A binder for this target, a STAS domain-containing protein from Gammaproteobacteria, faces a mixed surface of strands, loops and helices. It must cover greasy side chains while leaving charged and polar groups with either a partner or access to water. The binder here is a nanobody, numbered sequentially along its chain. All structures and outcomes come from computation, not experiment.

Target: MDMIMANKTTLNLGSALDIVHVGDLKPRLTTALEKKPHVVLIADKIERADTAGVQLIYSFMQYAKEKDIAVTWQKPSDKLLETVSKLGMSEALGFV

Starting nanobody, the first lead: EVQLVESGGGLVQAGGSLRLSCVASGIDIRLFGLAWYRQPPGNERDWVATITALSKLYADSVKGRFTVSRDNAKNTLYLQMNSLEPEDTATYYCWDVQNDIWGQGTLVTVSS

Predicted complex (target, then binder):
Amino acid sequence: MDMIMANKTTLNLGSALDIVHVGDLKPRLTTALEKKPHVVLIADKIERADTAGVQLIYSFMQYAKEKDIAVTWQKPSDKLLETVSKLGMSEALGFV
Amino acid sequence: EVQLVESGGGLVQAGGSLRLSCVASGIDIRLFGLAWYRQPPGNERDWVATITALSKLYADSVKGRFTVSRDNAKNTLYLQMNSLEPEDTATYYCWDVQNDIWGQGTLVTVSS
């Protein structure tokens, strides 16, 4: 069944959510804030994450909340969940 | 096996109320993002509401009339729909965004 969906944007976060990749990710996140009221973050292939990457996503989520844009996670990888937990940010990112 | 089953749809007159339920099995709905979408006859499936651990958000067309909630003990997502209008007529779907799993839908018909 083809599911044609309105008012949703998907953002595939790729394999790395880290200091090396935040520069390329930031404009993609900024663009998503101008598009649709529901943003889905696809995180199933994230193999590396660090504080810079996690903090960028946190900042994005705070901005999205200010604009009444819903942000939800899709299939966050075990590596991402583990890193976020070790940083003490699971609640801040909506994982608990 | 993971399943989402919607219920509570039916025929209601304009101005009325319905509460939709989405019962999950095989997964724990506490954690991440759950959403309601609706598909009016002949139209695309469109966002209605989202609930996460952090917030509840609603489409402009339903703000103030619809409330999303969940009961973690019953593993159930709810959509309380008040002040229903004929334009709310649609098949309503729940979506476990984290696992990318959809329910089969429940039909809501609002007559004038």

## Trial 1

Problem: Binder Asp100, in CDR3, rests against target Gln74. After Asp100→Val, does predicted binding rise or fall?

Solution: It falls sharply, and no reliable pose emerges. This spot may prefer a polar side chain.

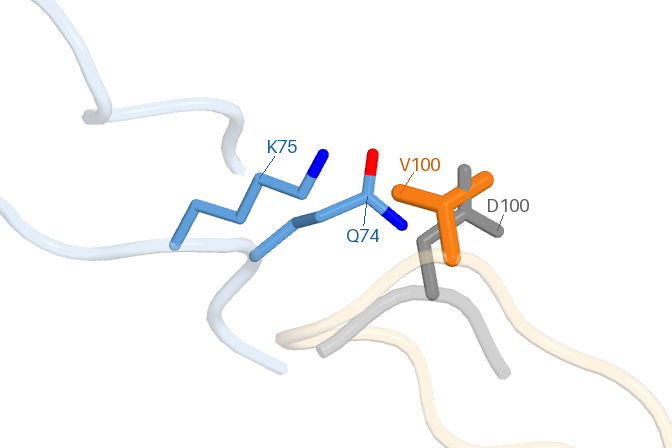
Asp100→Val overlaid on the earlier pose near target Gln74 and Lys75, with the old side chain gray, the new orange and the target blue. Dashes in these pictures mark polar contacts in a single prediction; the discussion ignores those that don't recur across predictions.

## Trial 2

Problem: Binder Thr50 touches target Ala70, Leu54 touches Gly94, Val97 meets Val40, Thr72 and Gln74, and Asp100 meets Gln74. Do Thr50→Arg, Leu54→Ile, Val97→Pro and Asp100→Leu favour complex formation?

Solution: It is predicted to be strongly disfavoured. The pose is uncertain, and no single change can be blamed.

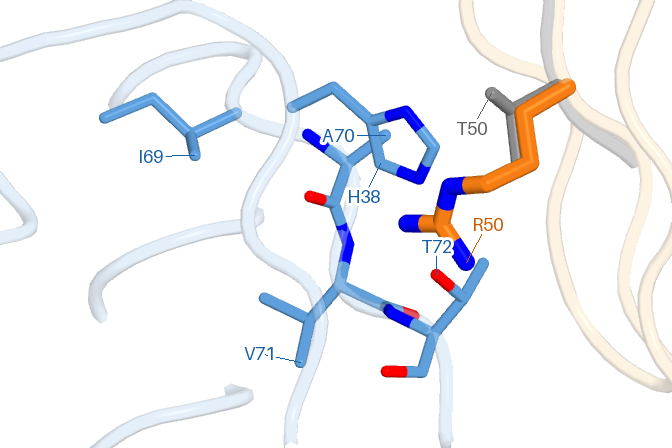
Thr50→Arg overlaid on the earlier pose near target His38, Ala70 and Thr72.

## Trial 3

Problem: Binder Thr50, in CDR2, lies against target Ala70. Is Thr50→Ile alone worthwhile?

Solution: Probably not; a large loss is predicted. Ile50 reaches target His38, Ala70 and Thr72, but binder Trp47 loses His38. The larger side chain may crowd its neighbour.

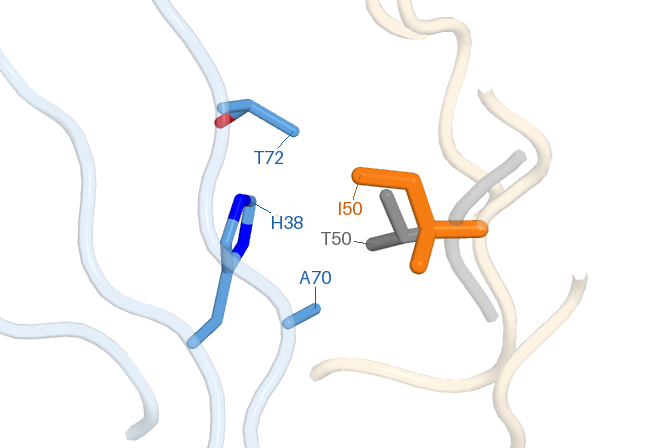
Thr50→Ile with target His38, Ala70 and Thr72.

## Trial 4

Problem: Binder Leu31 grazes target Gly94 and Phe95, Phe32 contacts Phe95, Leu54 contacts Gly94, and Leu57 covers Asp68, Ile69 and Ala70. How do Leu31→Tyr, Phe32→Tyr, Leu54→Ser and Leu57→Lys affect recognition?

Solution: Predicted recognition suffers badly, with no dependable pose. All four add polarity, which may weaken nonpolar packing.

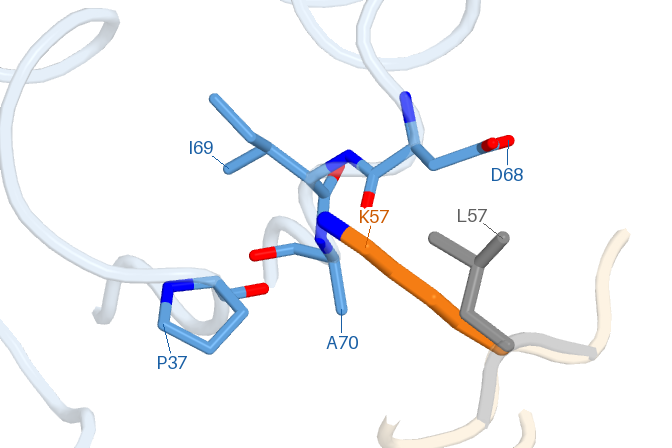
Leu57→Lys overlaid on the earlier pose near target Asp68, Ile69 and Ala70.

## Trial 5

Problem: Binder Leu54, in CDR2, sits against target Gly94. Does Leu54→Tyr raise or lower predicted binding?

Solution: It lowers it. Tyr54 contacts target Glu91 and Val96 instead, and binder Gln98 loses its backbone hydrogen bond to target Trp73. The ring may fit poorly against the glycine.

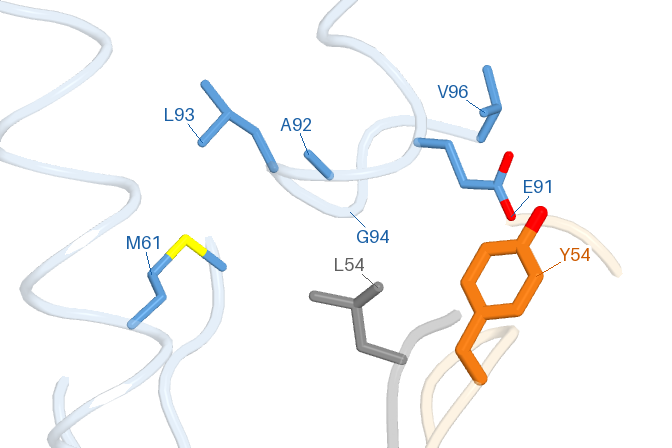
Leu54→Tyr with target Glu91, Gly94 and Val96.

## Trial 6

Problem: Binder Thr50 touches target Ala70, Ala53 and Leu54 touch Gly94, and Trp95 spans Lys8, His38 and Val40. Do Thr50→Ile, Ala53→Asn, Leu54→Val and Trp95→Tyr favour the complex?

Solution: The modelled complex is strongly disfavoured. Asn53 hydrogen-bonds to target Val96's backbone and Tyr95 to Gln74, but Tyr95 leaves His38 and Val40, Val54 loses steady contact, and Ile50 touches only Thr72. The new bonds apparently cannot offset the lost packing.

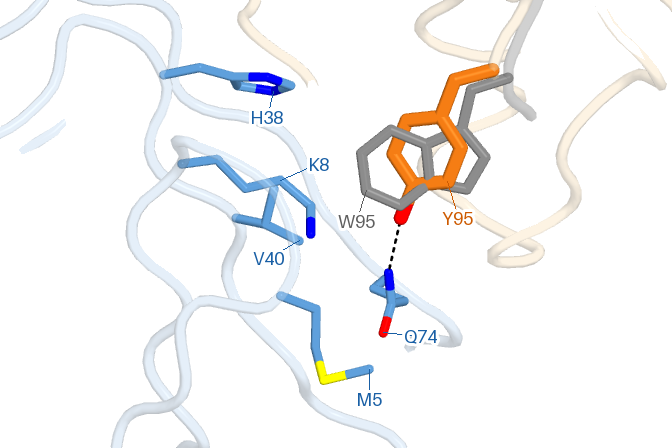
Trp95→Tyr with target Lys8, His38, Val40 and Gln74.

## Trial 7

Problem: Binder Ala35 grazes target His38, Leu54 touches Gly94, Val97 meets Val40, Thr72 and Gln74, and Gln98 pairs its backbone with Trp73 and Lys75. Are Ala35→Glu, Leu54→Tyr, Val97→His and Gln98→Asp worth making?

Solution: Probably not; predicted binding drops steeply, with no credible pose. Burying new acidic groups could be costly, though Tyr54 already scores poorly alone.

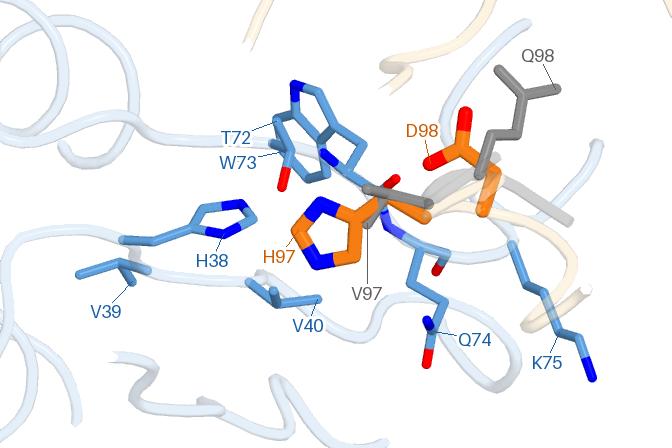
Val97→His and Gln98→Asp overlaid on the earlier pose near target Val40 and Thr72 to Lys75.

## Trial 8

Problem: Binder Phe32 contacts target Phe95, Ala53 and Leu54 contact Gly94, and Asn99 brushes Lys75. What do Phe32→Val, Ala53→Met, Leu54→Trp and Asn99→Asp do to recognition?

Solution: Computed recognition is much poorer, and the pose is unresolved. Two larger side chains might crowd target Gly94.

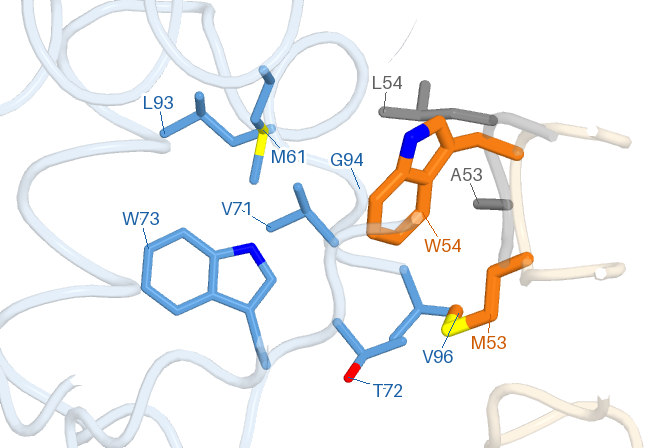
Leu54→Trp and Ala53→Met with target Met61, Leu93 and Gly94.

## Trial 9

Problem: Binder Val97, in CDR3, contacts target Val40 and Thr72, and its backbone hydrogen-bonds to Gln74. Which way does Val97→Tyr move predicted binding?

Solution: Far down. Tyr97 lies against target His38 and Thr72, but the Gln74 bond disappears, as do those from binder Gln98 to Trp73 and binder Asp46 to Asn7. The ring may push CDR3 off the target strand.

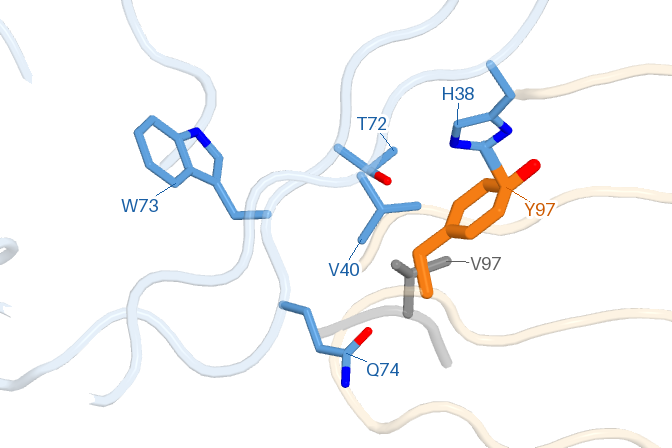
Val97→Tyr with target His38, Thr72 and Gln74.

## Trial 10

Problem: Binder Phe32, in CDR1, rests on target Phe95. Does Phe32→Val alone favour or disfavour complex formation?

Solution: It is predicted to favour it, and this variant becomes the current lead. Val32 has no steady contact, but the pose shifts. Binder Tyr37 moves its hydrogen bond from target His38 to Asn7, which binder Asp46 releases, and binder Thr50 now bonds to His38. Removing the ring may let the nanobody settle better.

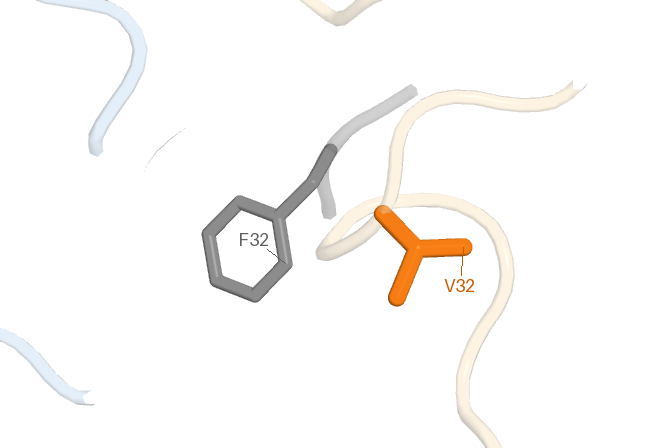
Phe32→Val, with the old binder overlaid on the new pose and no target residue close enough to draw.

## Trial 11

Problem: Binder Val32 makes no lasting target contact. Is Val32→Asn worthwhile?

Solution: Probably, yes; a gain is predicted, and Asn32 is carried forward. It makes no steady contact either, so contacts do not explain the result. An amide may suit a position facing water.

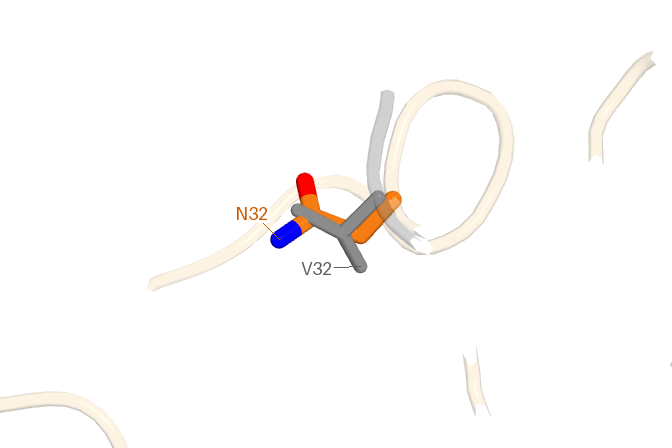
Val32→Asn, with no target residue close enough to draw.

## Trial 12

Problem: Binder Leu31 grazes target Gly94 and Phe95, and Leu57 covers Asp68 to Ala70. Val97 now touches target His38, Gln98 meets Thr72 and Trp73, and both backbones bond to Lys8. How do Leu31→Gly, Leu57→Val, Val97→Ala and Gln98→Asn affect recognition?

Solution: Predicted recognition suffers. The pose shifts, with Ala97 bonding to target Gln74 and Asn98 to Lys75. Val57 loses target Ile69, and binder Tyr37 loses its Asn7 bond. Shortening CDR3 side chains may undo the improved seating, but no change is isolated.

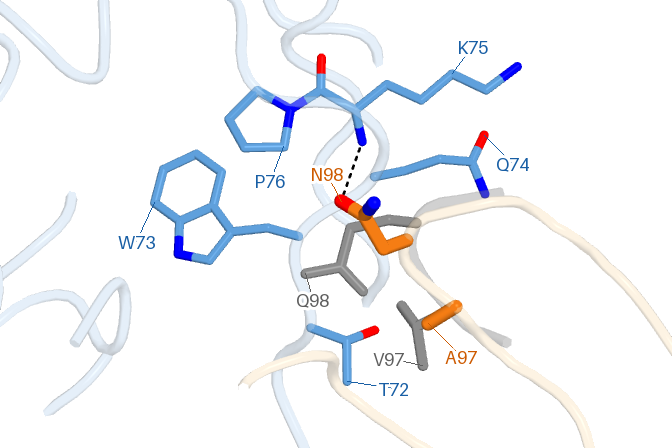
Gln98→Asn and Val97→Ala near target Thr72 to Pro76, with the old binder overlaid on the new pose.

## Trial 13

Problem: Binder Leu31 brushes target Gly94 and Phe95, Thr50 meets His38 and Ala70, Leu57 covers Asp68 to Ala70, and Val97 meets Lys8 and His38. Do Leu31→Val, Thr50→Ile, Leu57→Trp and Val97→Asn raise or lower predicted binding?

Solution: They lower it greatly, leaving no trustworthy pose. One possible contributor is that isoleucine lacks threonine's hydroxyl for bonding to target His38.

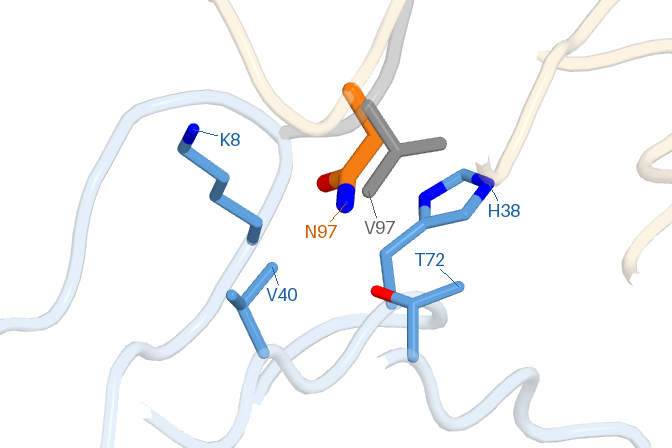
Val97→Asn overlaid on the earlier pose near target Lys8, His38 and Val40.

## Trial 14

Problem: Binder Gly33 grazes target Thr72, Ala53 touches Gly94, Ser55 has no steady partner, and Leu57 covers Asp68 to Ala70. Do Gly33→Ala, Ala53→Val, Ser55→Thr and Leu57→Val favour the complex?

Solution: The modelled complex is favoured, and all four join the current lead. Ala33 settles against target Thr72 and Thr55 against Lys65, while Val53 and Val57 keep their predecessors' partners. Binder Trp47 gains target Pro37 and His38, although binder Gln98 loses its Lys8 bond. Small additions may fill shallow gaps, but the credit belongs to the group.

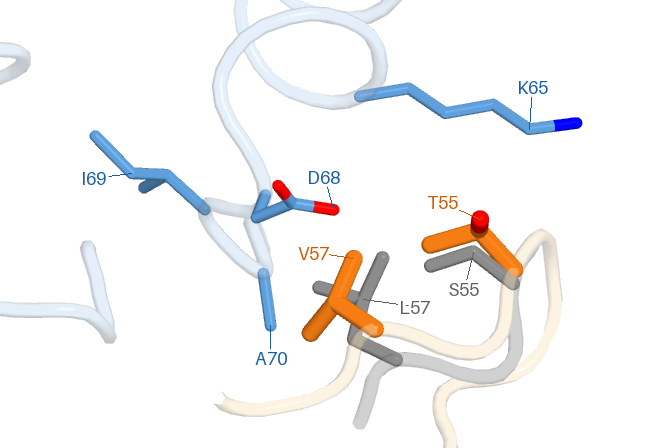
Leu57→Val and Ser55→Thr with target Lys65, Asp68, Ile69 and Ala70.

## Trial 15

Problem: Binder Leu54 now nestles against target Ala92, Leu93 and Gly94. Is Leu54→Phe worth making?

Solution: Probably not; a large fall is predicted. Phe54 keeps target Gly94 and reaches Met61, but loses Ala92 and Leu93. As with tyrosine, a flat ring seems to suit this helix end less well than leucine.

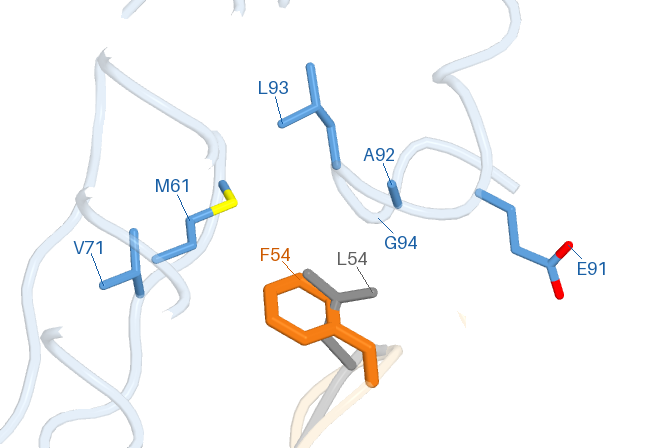
Leu54→Phe with target Met61, Ala92, Leu93 and Gly94.

## Trial 16

Problem: Binder Arg30 grazes target Val96, Leu31 grazes Thr72, Gly94 and Phe95, Ala35 brushes His38, and Thr55 contacts Lys65. How do Arg30→Leu, Leu31→Ile, Ala35→Thr and Thr55→Val affect recognition?

Solution: Predicted recognition deteriorates severely. With no reliable pose, the contacts offer no explanation.

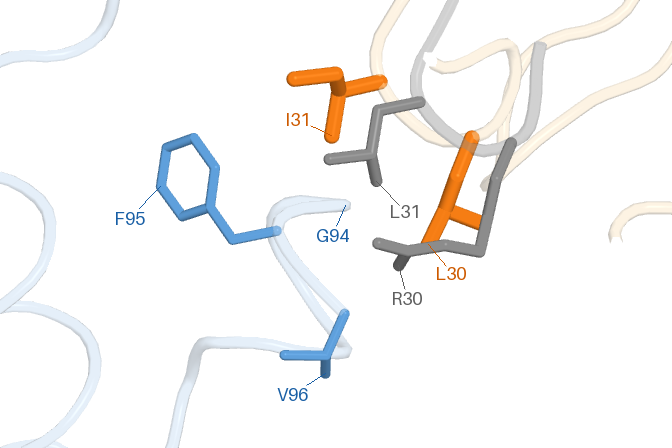
Leu31→Ile and Arg30→Leu with target Gly94, Phe95 and Val96.

## What the target wants

The best design comes from trial 14 and carries Phe32→Asn, Gly33→Ala, Ala53→Val, Ser55→Thr and Leu57→Val. It is predicted to bind far better than the start, with a confidently modelled interface.

Final nanobody: EVQLVESGGGLVQAGGSLRLSCVASGIDIRLNALAWYRQPPGNERDWVATITVLTKVYADSVKGRFTVSRDNAKNTLYLQMNSLEPEDTATYYCWDVQNDIWGQGTLVTVSS

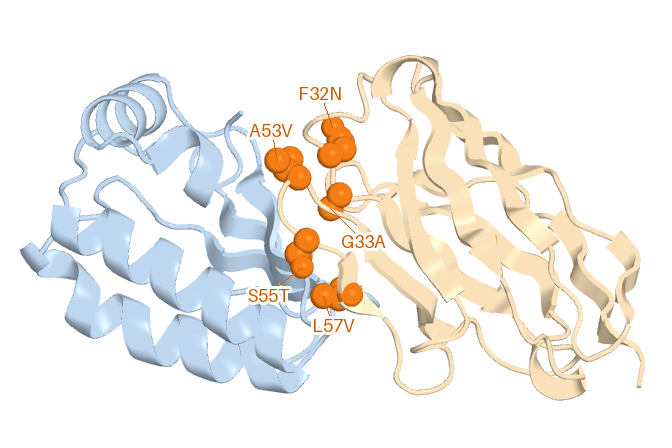
The final complex, with the target pale blue, the binder pale orange and side chains that differ from the start as orange spheres.

The predictions favour aromatic binder residues Tyr37, Trp47 and Trp95 around target His38, with Tyr37 hydrogen-bonding to Asn7. Binder Thr50 supplies a small hydroxyl-bearing partner for His38. In CDR3, compact Val97 bonds through its backbone to target Lys8, while Gln98 bonds to Thr72 and Trp73.

Elsewhere they favour modest side chains: binder Ala33 on target Thr72, Val53 on Gly94, Leu54 on Ala92 to Gly94, Thr55 on Lys65, and Val57 on Asp68 to Ala70. Binder Lys63 forms a salt bridge with target Asp68, and polar asparagine does best of the residues tried at binder position 32.

The predictions disfavour aromatic rings at binder positions 32, 54 and 97, isoleucine at 50 and valine at 100. Extra local contact appears to be a poor trade when it disturbs the rest of the interface.